Q: The target is a metal-dependent phosphoesterase from Bacteroidia.

Target sequence: MQWFRADLHIHTVLSPCGDLEMSPERIVEEALRNELDVIAITDHNSTKQAPEVMALGREKGLLVLGGAEINTQEEVHCVALFEELVQLANFQDYLDAHLPGILNKPDLFGHQVWVNRNEEIMGEEQRLLWSALDQHLEEVSEKVRQLRGLFFPAHIDRPVNGLLRQLGFVPEQLQADALEVCQYSSEWEDDYSDLSEKFAIISNSDAHTLDQIGQRYTMLWMEDLTFCEIRLALSGQKGRKAKPMSR

Starting nanobody: QVQLQESGGGLVQPGSSLRLSCAASGFTSFIFLMHWVRQAPGKGPEWVSSIYLLGGYPNYATSVKGRFSISRDNPSKTLYLQMNSLRPEDSAVYYCAAKTPERRGGLPYLSYYRGQGTQVTVSS

In silico complex, binder last:
């Protein structure tokens, strides 16, 4: 058992809000500079940038998980993470089927392109990635479970797109591996101890610029740096655990 | 200065209809999304319905689907909520909210604004 540093919520140049410098190589370099052991690539409603970063991570000794930050029909953000490219591709098909036909306006939101390691454009998403899917929070959670992914509501305490601010409570039937909090503190524990008893509480950067990577992170106590161990750490099984951290 | 002004609330009987309006002013950028959130006394906020500027993608909470209709007049930046078949459990303060793209440090953000609310009371 040892501690691993995780930042499981990072956007890229693909996201409308992502800095143009959030390219595959620059993200991997910054993650290593911040001594992160594992990161996740989680663009708004798209997985398409993740494979390139995952390949670079393997080359550089950084574990990179692929996923997305989903905007649900309730305007709640949640994160899905997957171990393998086939699961990621299946989830991309799900996103493509449920993202509405609202077209991007690059003059307002920026271009939605994903790039290779040489920063050459591989493609462009024509539909606005900030749009809500036609799927409810629980439907997204179930799809991620069917694909054997990891699922957590994102920044639940944030005024915009946070679960607690959009719904007022954590749905009783929601299956989640953790709850992400952006302002974790002893006051959080005092106010929400019942949630901390049911779920692992994690923190991540939600980075949109290079300097944000690793500024909030999660410490994972586990045996090896694998997807299976991360699942055990989030579920608190077999002596594994997760602890939110901030700088 | 950005303002969202709700109107159209009131006291009505169960089964009645009511139409809420929200006038948006002072926005210097395109309003991307508008929606309604309601809050009953002693309860947390509840998202009710959303509509995107491009029109045609309204979303509804399960509790109101089929009874409520959201619409937006883009030229006037006015949001409407038509509430039909009102029930006592629909009683709440209804807030209009808007998301708009803004740039801070050269990066696009979705800024969030909420109005003061309008009271809807459904009581026999």
């Amino acid at each position: 058992m040892q501690w691993f540093r995780a930042d499981l919520h990072i956007h890229t140049v693909l996201s409308p809000c992502g800095d143009l410098e959030m390219s595959p190589e620059r993200i991997v370099e910054e993650a290593l500079r911040n001594e992160l052991d594992v990161i996740a690539i989680t663009d708004h409603n798209s997985t398409k940038q993740a494979p390139e970063v995952m390949a670079l991570g393997r080359e550089k000794g950084l574990l990179v998980l692929g996923g997305a930050e989903i905007n649900t029909q309730e305007e709640v953000h949640c994160v899905a993470l997957f171990e393998e490219l086939v699961q990621l591709a299946n989830f991309q098909d799900y996103l493509d089927a449920h993202l509405p036909g609202i077209l991007n306006k690059p003059d307002l939101f920026g271009h939605q392109v994903w790039v290779n390691r040489n920063e050459e454009i591989m493609g462009e998403e024509q539909r606005l990635l900030w749009s809500a899917l036609d799927q409810h929070l629980e439907e997204v959670s179930e799809k991620v479970r069917q694909l054997r992914g990891l699922f957590f509501p994102a920044h639940i305490d944030r005024p915009v797109n946070g679960l607690l601010r959009q719904l007022g409570f954590v749905p009783e039937q929601l299956q989640a591996d953790a709850l992400e909090v952006c302002q974790y503190s002893s006051e959080w524990e005092d106010d929400y101890s019942d949630l901390s008893e049911k779920f692992a509480i994690i923190s991540n950067s939600d980075a949109h610029t290079l300097d944000q990577i690793g500024q909030r992170y999660t410490m994972l106590w586990m045996e090896d740096l694998t997807f299976c161990e991360i699942r055990l750490a989030l579920s608190g099984q077999k002596g594994r655990k997760a602890k939110p951290m901030s700088r | 200065q950005v303002q969202l002004q709700e109107s159209g609330g009131g006291l009505v009987q169960p089964g009645s209809s009511l139409r809420l309006s929200c006038a948006a002013s002072g926005f210097t950028s395109f309003i991307f999304l508008m929606h309604w959130v309601r809050q009953a006394p002693g309860k947390g906020p509840e998202w009710v319905s959303s509509i995107y500027l491009l029109g045609g993608y309204p979303n509804y909470a399960t509790s109101v689907k089929g009874r409520f209709s959201i619409s937006r007049d883009n030229p006037s930046k006015t949001l409407y909520l038509q509430m039909n078949s009102l029930r006592p459990e629909d009683s709440a303060v209804y807030y209009c909210a808007a998301k708009t793209p803004e740039r801070r440090g050269g990066l696009p953000y979705l800024s969030y604004y909420r109005g003061q609310g309008t009271q809807v009371t459904v009581s026999s």

A: Every structure and outcome here reflects a computed view of the interface, not a measurement.

Q: Numbering each chain sequentially, what happens with the binder replacements Phe32→Tyr in CDR1, Ser50→Gly in CDR2 and Leu107→Tyr in CDR3?

A: This variant is predicted to bind far more weakly than the start, which remains the reference. Originally, Phe32 rests against target Phe109, Leu128 and Trp130, Ser50 grazes target Glu75, and Leu107 meets target Asp19. The variant cannot be placed reliably on the target, and no single replacement can be blamed.

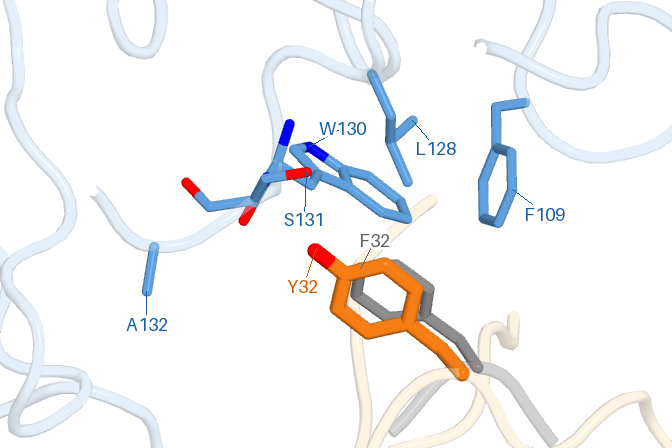
Phe32→Tyr is shown near target Phe109, Leu128 and Trp130, with the old side chain gray, the new one orange and target residues blue. Each close-up shows one of several predicted models, with close polar atoms joined by dashes; a bond that most other predictions lack is treated as absent in the text.

Q: What about Pro101→Met, Leu110→Arg and Tyr112→Ser, all in CDR3?

A: The predicted effect is strongly negative. In the reference, these residues lie against target Phe109, Trp130 and Val160, respectively. No dependable complex emerges, but adding a charge and removing an aromatic ring may suit these nonpolar partners poorly.

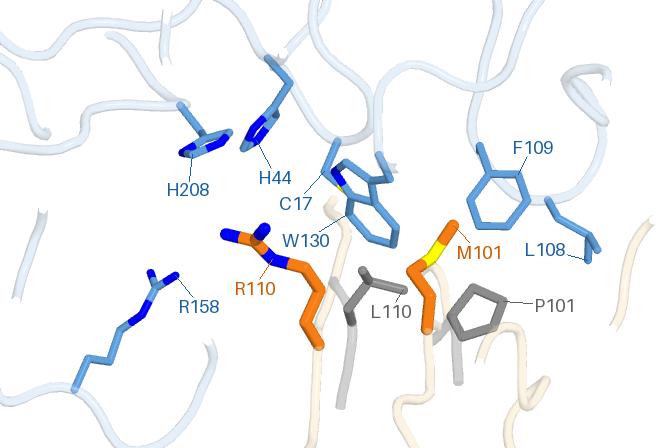
Leu110→Arg and Pro101→Met appear with target Leu108, Phe109 and Trp130.

Q: And Lys99→Val with Leu110→Val in the same loop?

A: The pair is predicted to bind worse. Valine cannot reproduce Lys99's salt bridge to target Glu75 or its hydrogen bond to target Asn161, and it has less reach than Leu110 toward target Trp130. The variant's placement is uncertain, so which difference matters is unclear.

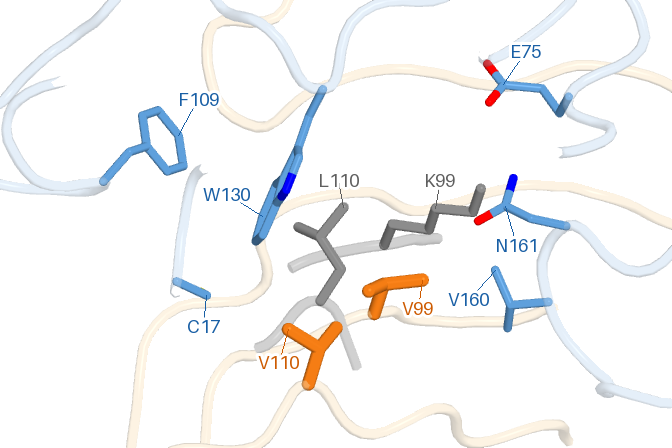
Lys99→Val and Leu110→Val are drawn with target Glu75, Trp130 and Asn161.

Q: How do Tyr57→Trp in CDR2 and Tyr109→Val in CDR3 fare?

A: They are predicted to be neutral and are not kept. Tyr57 lies against target Pro100 and Ile102, while tryptophan retains only Ile102. Binder residue 109 just brushes target Trp130 as either tyrosine or valine, suggesting that its ring contributes little.

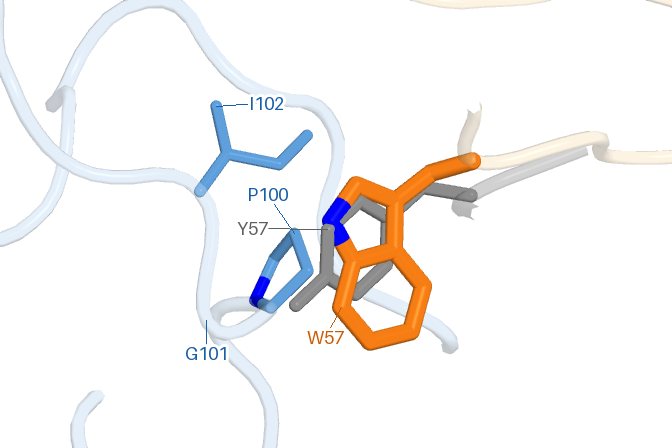
Tyr57→Trp is shown beside target Pro100, Gly101 and Ile102.

Q: What does Tyr52→Phe in CDR2 do alone?

A: It is predicted to be highly deleterious. Tyr52 nestles against target Ile102, Ser131 and Ala132, and hydrogen-bonds to target Glu75 and the Ala132 backbone. Phenylalanine keeps the ring and lacks only the hydroxyl, yet gives no convincing complex. That points to the hydroxyl's hydrogen bonds as an anchor of the interface.

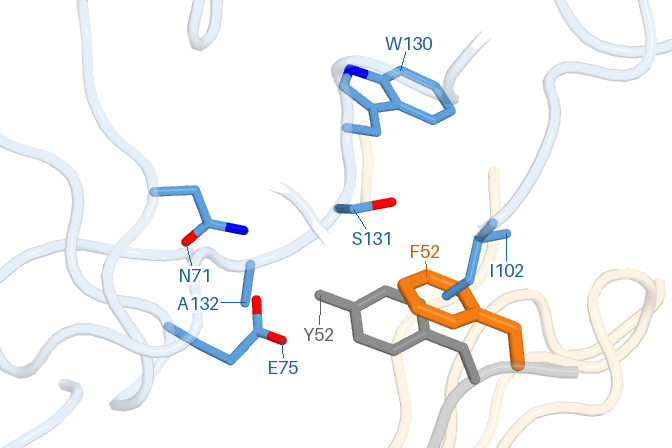
Tyr52→Phe appears among target Glu75, Ile102, Ser131 and Ala132.

Q: What comes of Phe32→Leu, Tyr52→Asp and Lys99→Met?

A: Binding is predicted to be far weaker, with no settled arrangement. The variant gives up the aromatic ring beside target Phe109 and Trp130, along with the Tyr52 and Lys99 bonds to target Glu75. Aspartate could also repel that glutamate, though the effects cannot be separated.

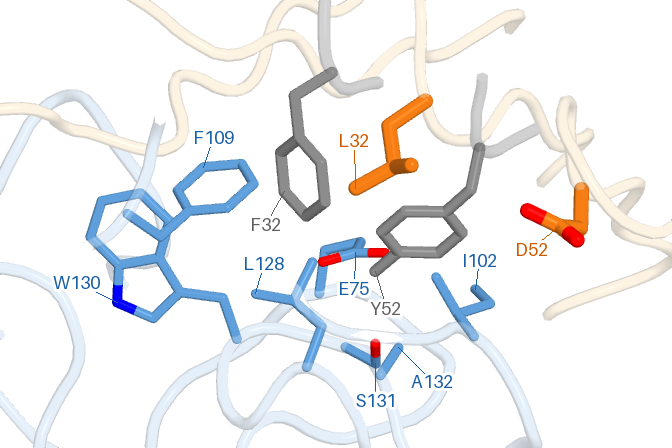
Tyr52→Asp and Phe32→Leu are shown with target Glu75, Phe109 and Trp130.

Q: And Tyr52→Asp alongside Pro101→Ser and Tyr109→Asp?

A: This too is predicted to bind much worse, and its contacts cannot be trusted. Losing Tyr52 may be explanation enough, although serine also offers target Phe109 less nonpolar surface than Pro101 does.

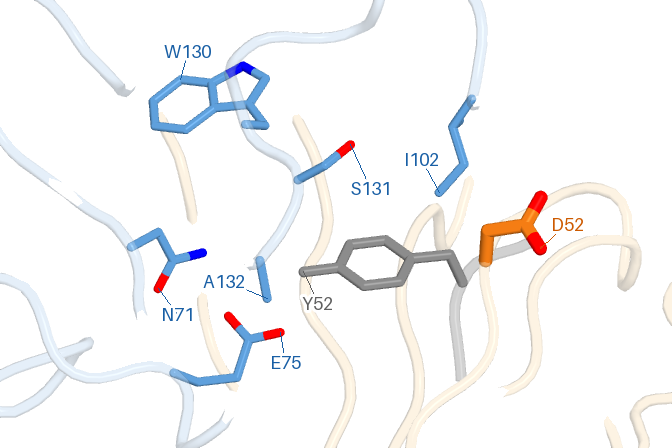
Tyr52→Asp is drawn with target Glu75, Ile102 and Ala132.

Q: What about Phe30→Ile in CDR1 with Leu54→Tyr and Tyr57→Leu in CDR2?

A: Predicted binding is about the same, so the reference stands. Isoleucine takes over Phe30's contact with target Leu108. Leu54 touches target Ile102 and Lys105, whereas tyrosine leaves the former and adds a hydrogen bond to the latter. Leu57 makes no lasting contact. These positions may be tolerant, or gains and losses may cancel.

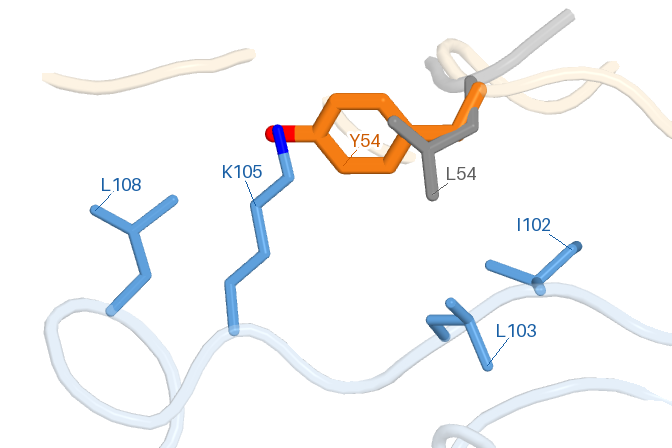
Leu54→Tyr appears near target Ile102, Lys105 and Leu108.

Q: How does Tyr57→Met with Asn59→His, both in CDR2, compare?

A: The predicted effect is neutral, and neither is carried forward. Met57 loses tyrosine's contacts with target Pro100 and Ile102, while His59 sits against target Gln73 as asparagine does. Elsewhere, binder Arg103 gains a hydrogen bond to the backbone of target Asp107. The ring at 57 again looks dispensable.

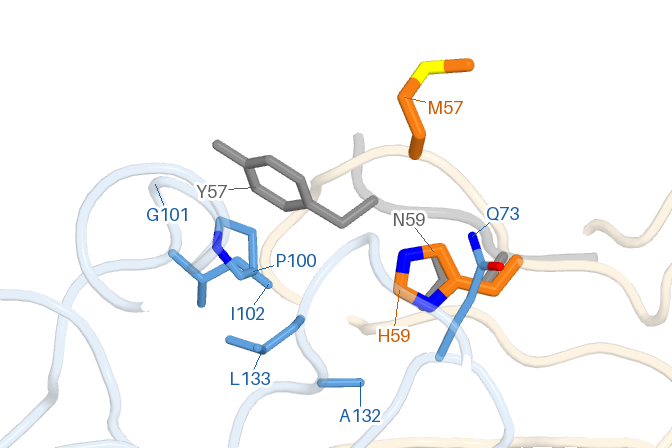
Asn59→His and Tyr57→Met are shown with target Gln73, Pro100 and Ile102.

Q: What happens with Lys99→Leu and Leu110→Pro?

A: This variant is predicted to bind more tightly and becomes the reference. Leu99 gives up lysine's bonds to target Glu75 and Asn161 and only skims target Val160, while Pro110 keeps the contact with target Trp130. Binder Arg103 gains a hydrogen bond to the target Asp107 backbone, but binder Phe32 loses target Leu128, and binder Arg114 approaches the similarly charged target Arg165.

These contacts do not readily explain the gain. Proline may stiffen CDR3 usefully, and leucine may avoid the cost of stripping water from lysine. Since valines at both positions fare worse, nonpolar character alone seems insufficient.

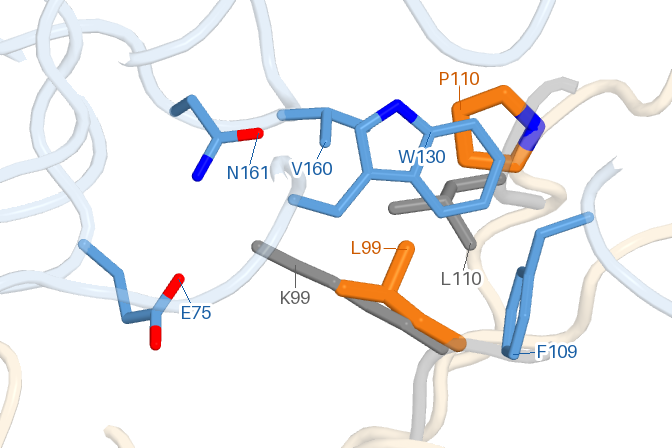
Lys99→Leu and Leu110→Pro appear with target Glu75, Trp130, Val160 and Asn161.

Q: On that reference, what does Phe32→Pro do?

A: It is predicted to be strongly deleterious, leaving no reliable complex. Phe32 leans on target Phe109 and Trp130. Proline lacks its broad aromatic face and restricts the backbone, so it may both remove packing and distort CDR1.

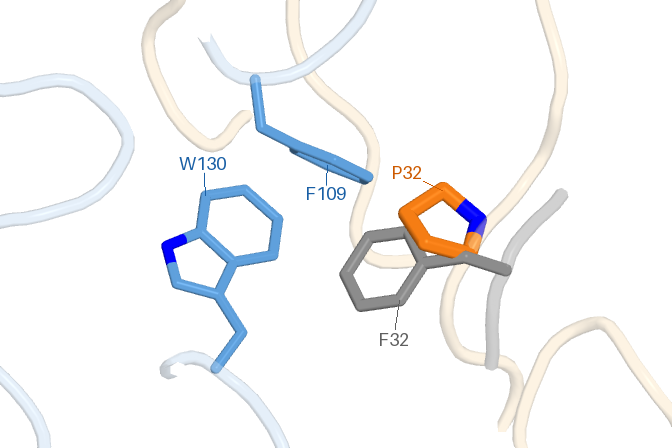
Phe32→Pro is drawn beside target Phe109 and Trp130.

Q: And Pro101→Val?

A: The predicted effect is large and positive, making this the new reference. Pro101 touches only target Phe109, but valine also reaches target Leu108 and Trp130. Binder Arg103 now lies against target Leu108 and shifts its hydrogen bond from the backbone of target Asp107 to that of Pro106. Binder Tyr52 gains packing with target Ala132.

As the sole replacement, valine earns the credit. Its compact, branched side chain probably fits this hydrophobic patch better, and releasing proline's constraint may let the loop settle.

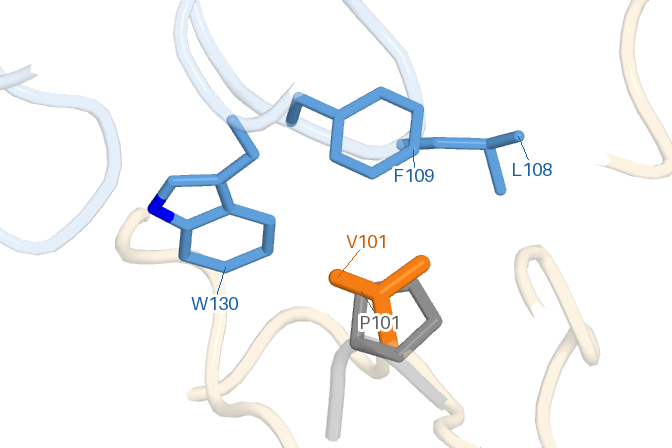
Pro101→Val is shown with target Leu108, Phe109 and Trp130.

Q: What follows from Leu33→Ile in CDR1, together with Asn59→His and Val101→Leu?

A: The variant is predicted to bind more weakly and is set aside. Leu33 rests on target Glu75, which isoleucine hardly reaches. His59 trades asparagine's hydrogen bond to target Gln73 for one to Glu75, and Leu101 keeps valine's partners. Binder Arg103 loses its hold on target Pro106 and Leu108, and binder Tyr52 its packing with target Ala132. New contacts, including hydrogen bonds from binder Tyr57, apparently do not compensate, but no replacement is isolated as the cause.

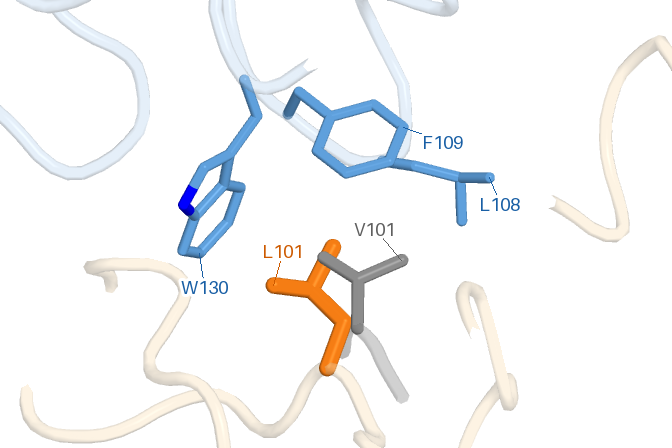
Val101→Leu appears beside target Leu108, Phe109 and Trp130.

Q: How about Phe32→Tyr, Tyr57→Thr and Tyr112→Gln?

A: Together they are predicted to be beneficial, and all enter the reference. Tyr32 preserves the aromatic packing with target Phe109 and Trp130, while Thr57 lets go of target Ile102. Gln112 exchanges tyrosine's contact with target Val160 for glancing ones with target Pro159, Val160 and Gln166. Binder Val101 loses target Leu108, and binder Arg103 now bonds to the target backbone at Asp107 and Leu108 instead of Pro106.

That rearrangement may help, though the credit belongs to the set. Tyr32 also occurs in the first variant, so its accompanying residues appear to matter.

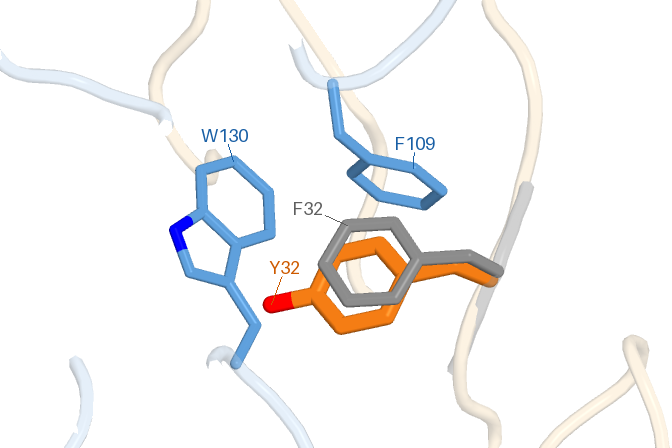
Phe32→Tyr is drawn with target Phe109 and Trp130.

Q: What is the result of Tyr52→Lys with Asn59→Thr?

A: The pair is predicted to bind far worse, with no credible placement. In the reference, Tyr52 hydrogen-bonds to target Glu75 and the Ala132 backbone, and Asn59 to target Gln73. Lysine could in principle pair with the glutamate, but a flexible chain probably cannot stand in for a rigid ring holding a hydroxyl in place.

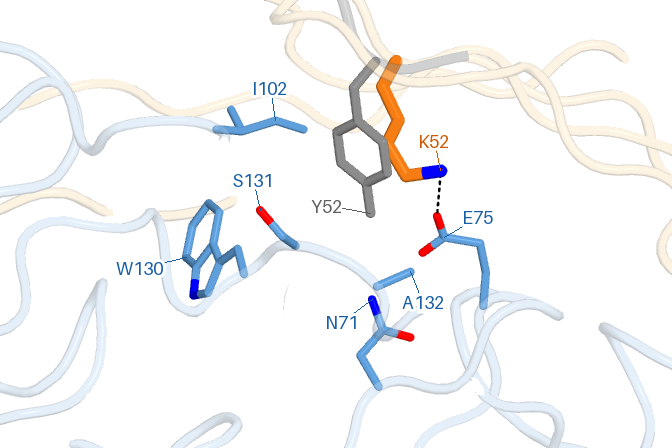
Tyr52→Lys is shown among target Glu75, Ile102, Ser131 and Ala132.

Q: And Phe30→Asn and Tyr52→Arg, with Pro108→Phe in CDR3?

A: The predicted effect is strongly negative, and the reference is unchanged. There, Phe30 touches target Leu108, and binder Pro108 fits against target Cys17 and Phe109. The variant's contacts are uncertain. Losing the Tyr52 anchor is a plausible cause, although polarity at 30 or bulk at 108 could contribute.

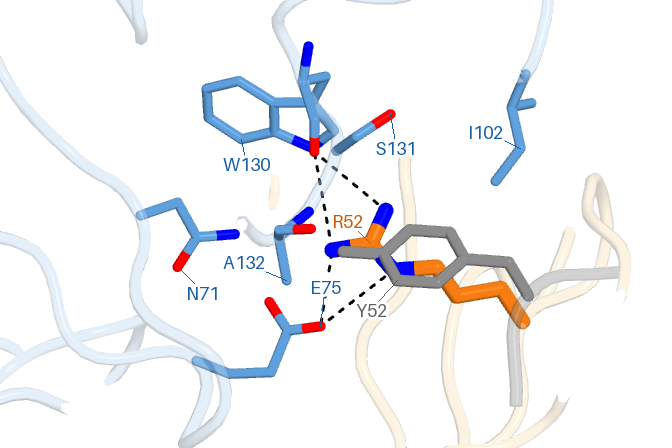
Tyr52→Arg appears with target Glu75, Ile102 and Ala132.

Q: Which design ranks best overall?

A: The one carrying Phe32→Tyr, Tyr57→Thr, Lys99→Leu, Pro101→Val, Leu110→Pro and Tyr112→Gln. It is predicted to bind far more tightly than the start, with a confidently modelled interface.

Its sequence: QVQLQESGGGLVQPGSSLRLSCAASGFTSFIYLMHWVRQAPGKGPEWVSSIYLLGGTPNYATSVKGRFSISRDNPSKTLYLQMNSLRPEDSAVYYCAALTVERRGGLPYPSQYRGQGTQVTVSS

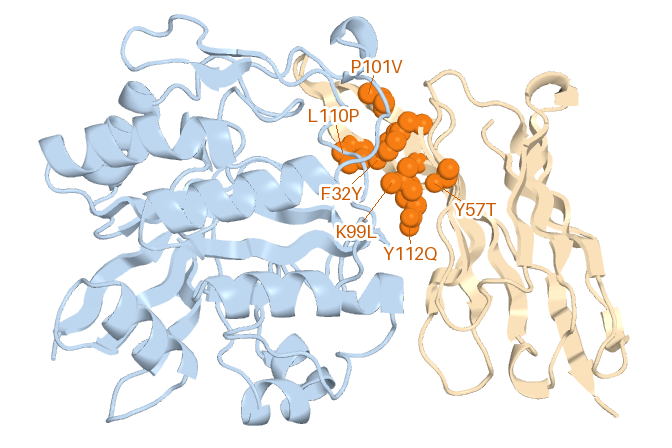
The final complex shows the target in pale blue and the binder in pale orange, with side chains that differ from the start as orange spheres.

Q: What does this target want from a binder?

A: The predictions favor tyrosine at binder position 52, bonding to target Glu75 and the Ala132 backbone. They also favor covering the target's Phe109 and Trp130 patch with an aromatic ring at 32, valine at 101 and proline at 110, the last paired with leucine at 99. Binder Arg103 bonds to the target backbone in every improved variant. Framework Pro45 and Trp47 make backbone hydrogen bonds to target Gly168 and Gln166, though no replacement tests them or Arg103.

Binder position 57 appears permissive, and 30 and 54 accept isoleucine and tyrosine in combination. The predictions argue against proline at 32, valines at both 99 and 110, and above all replacing Tyr52, even with phenylalanine.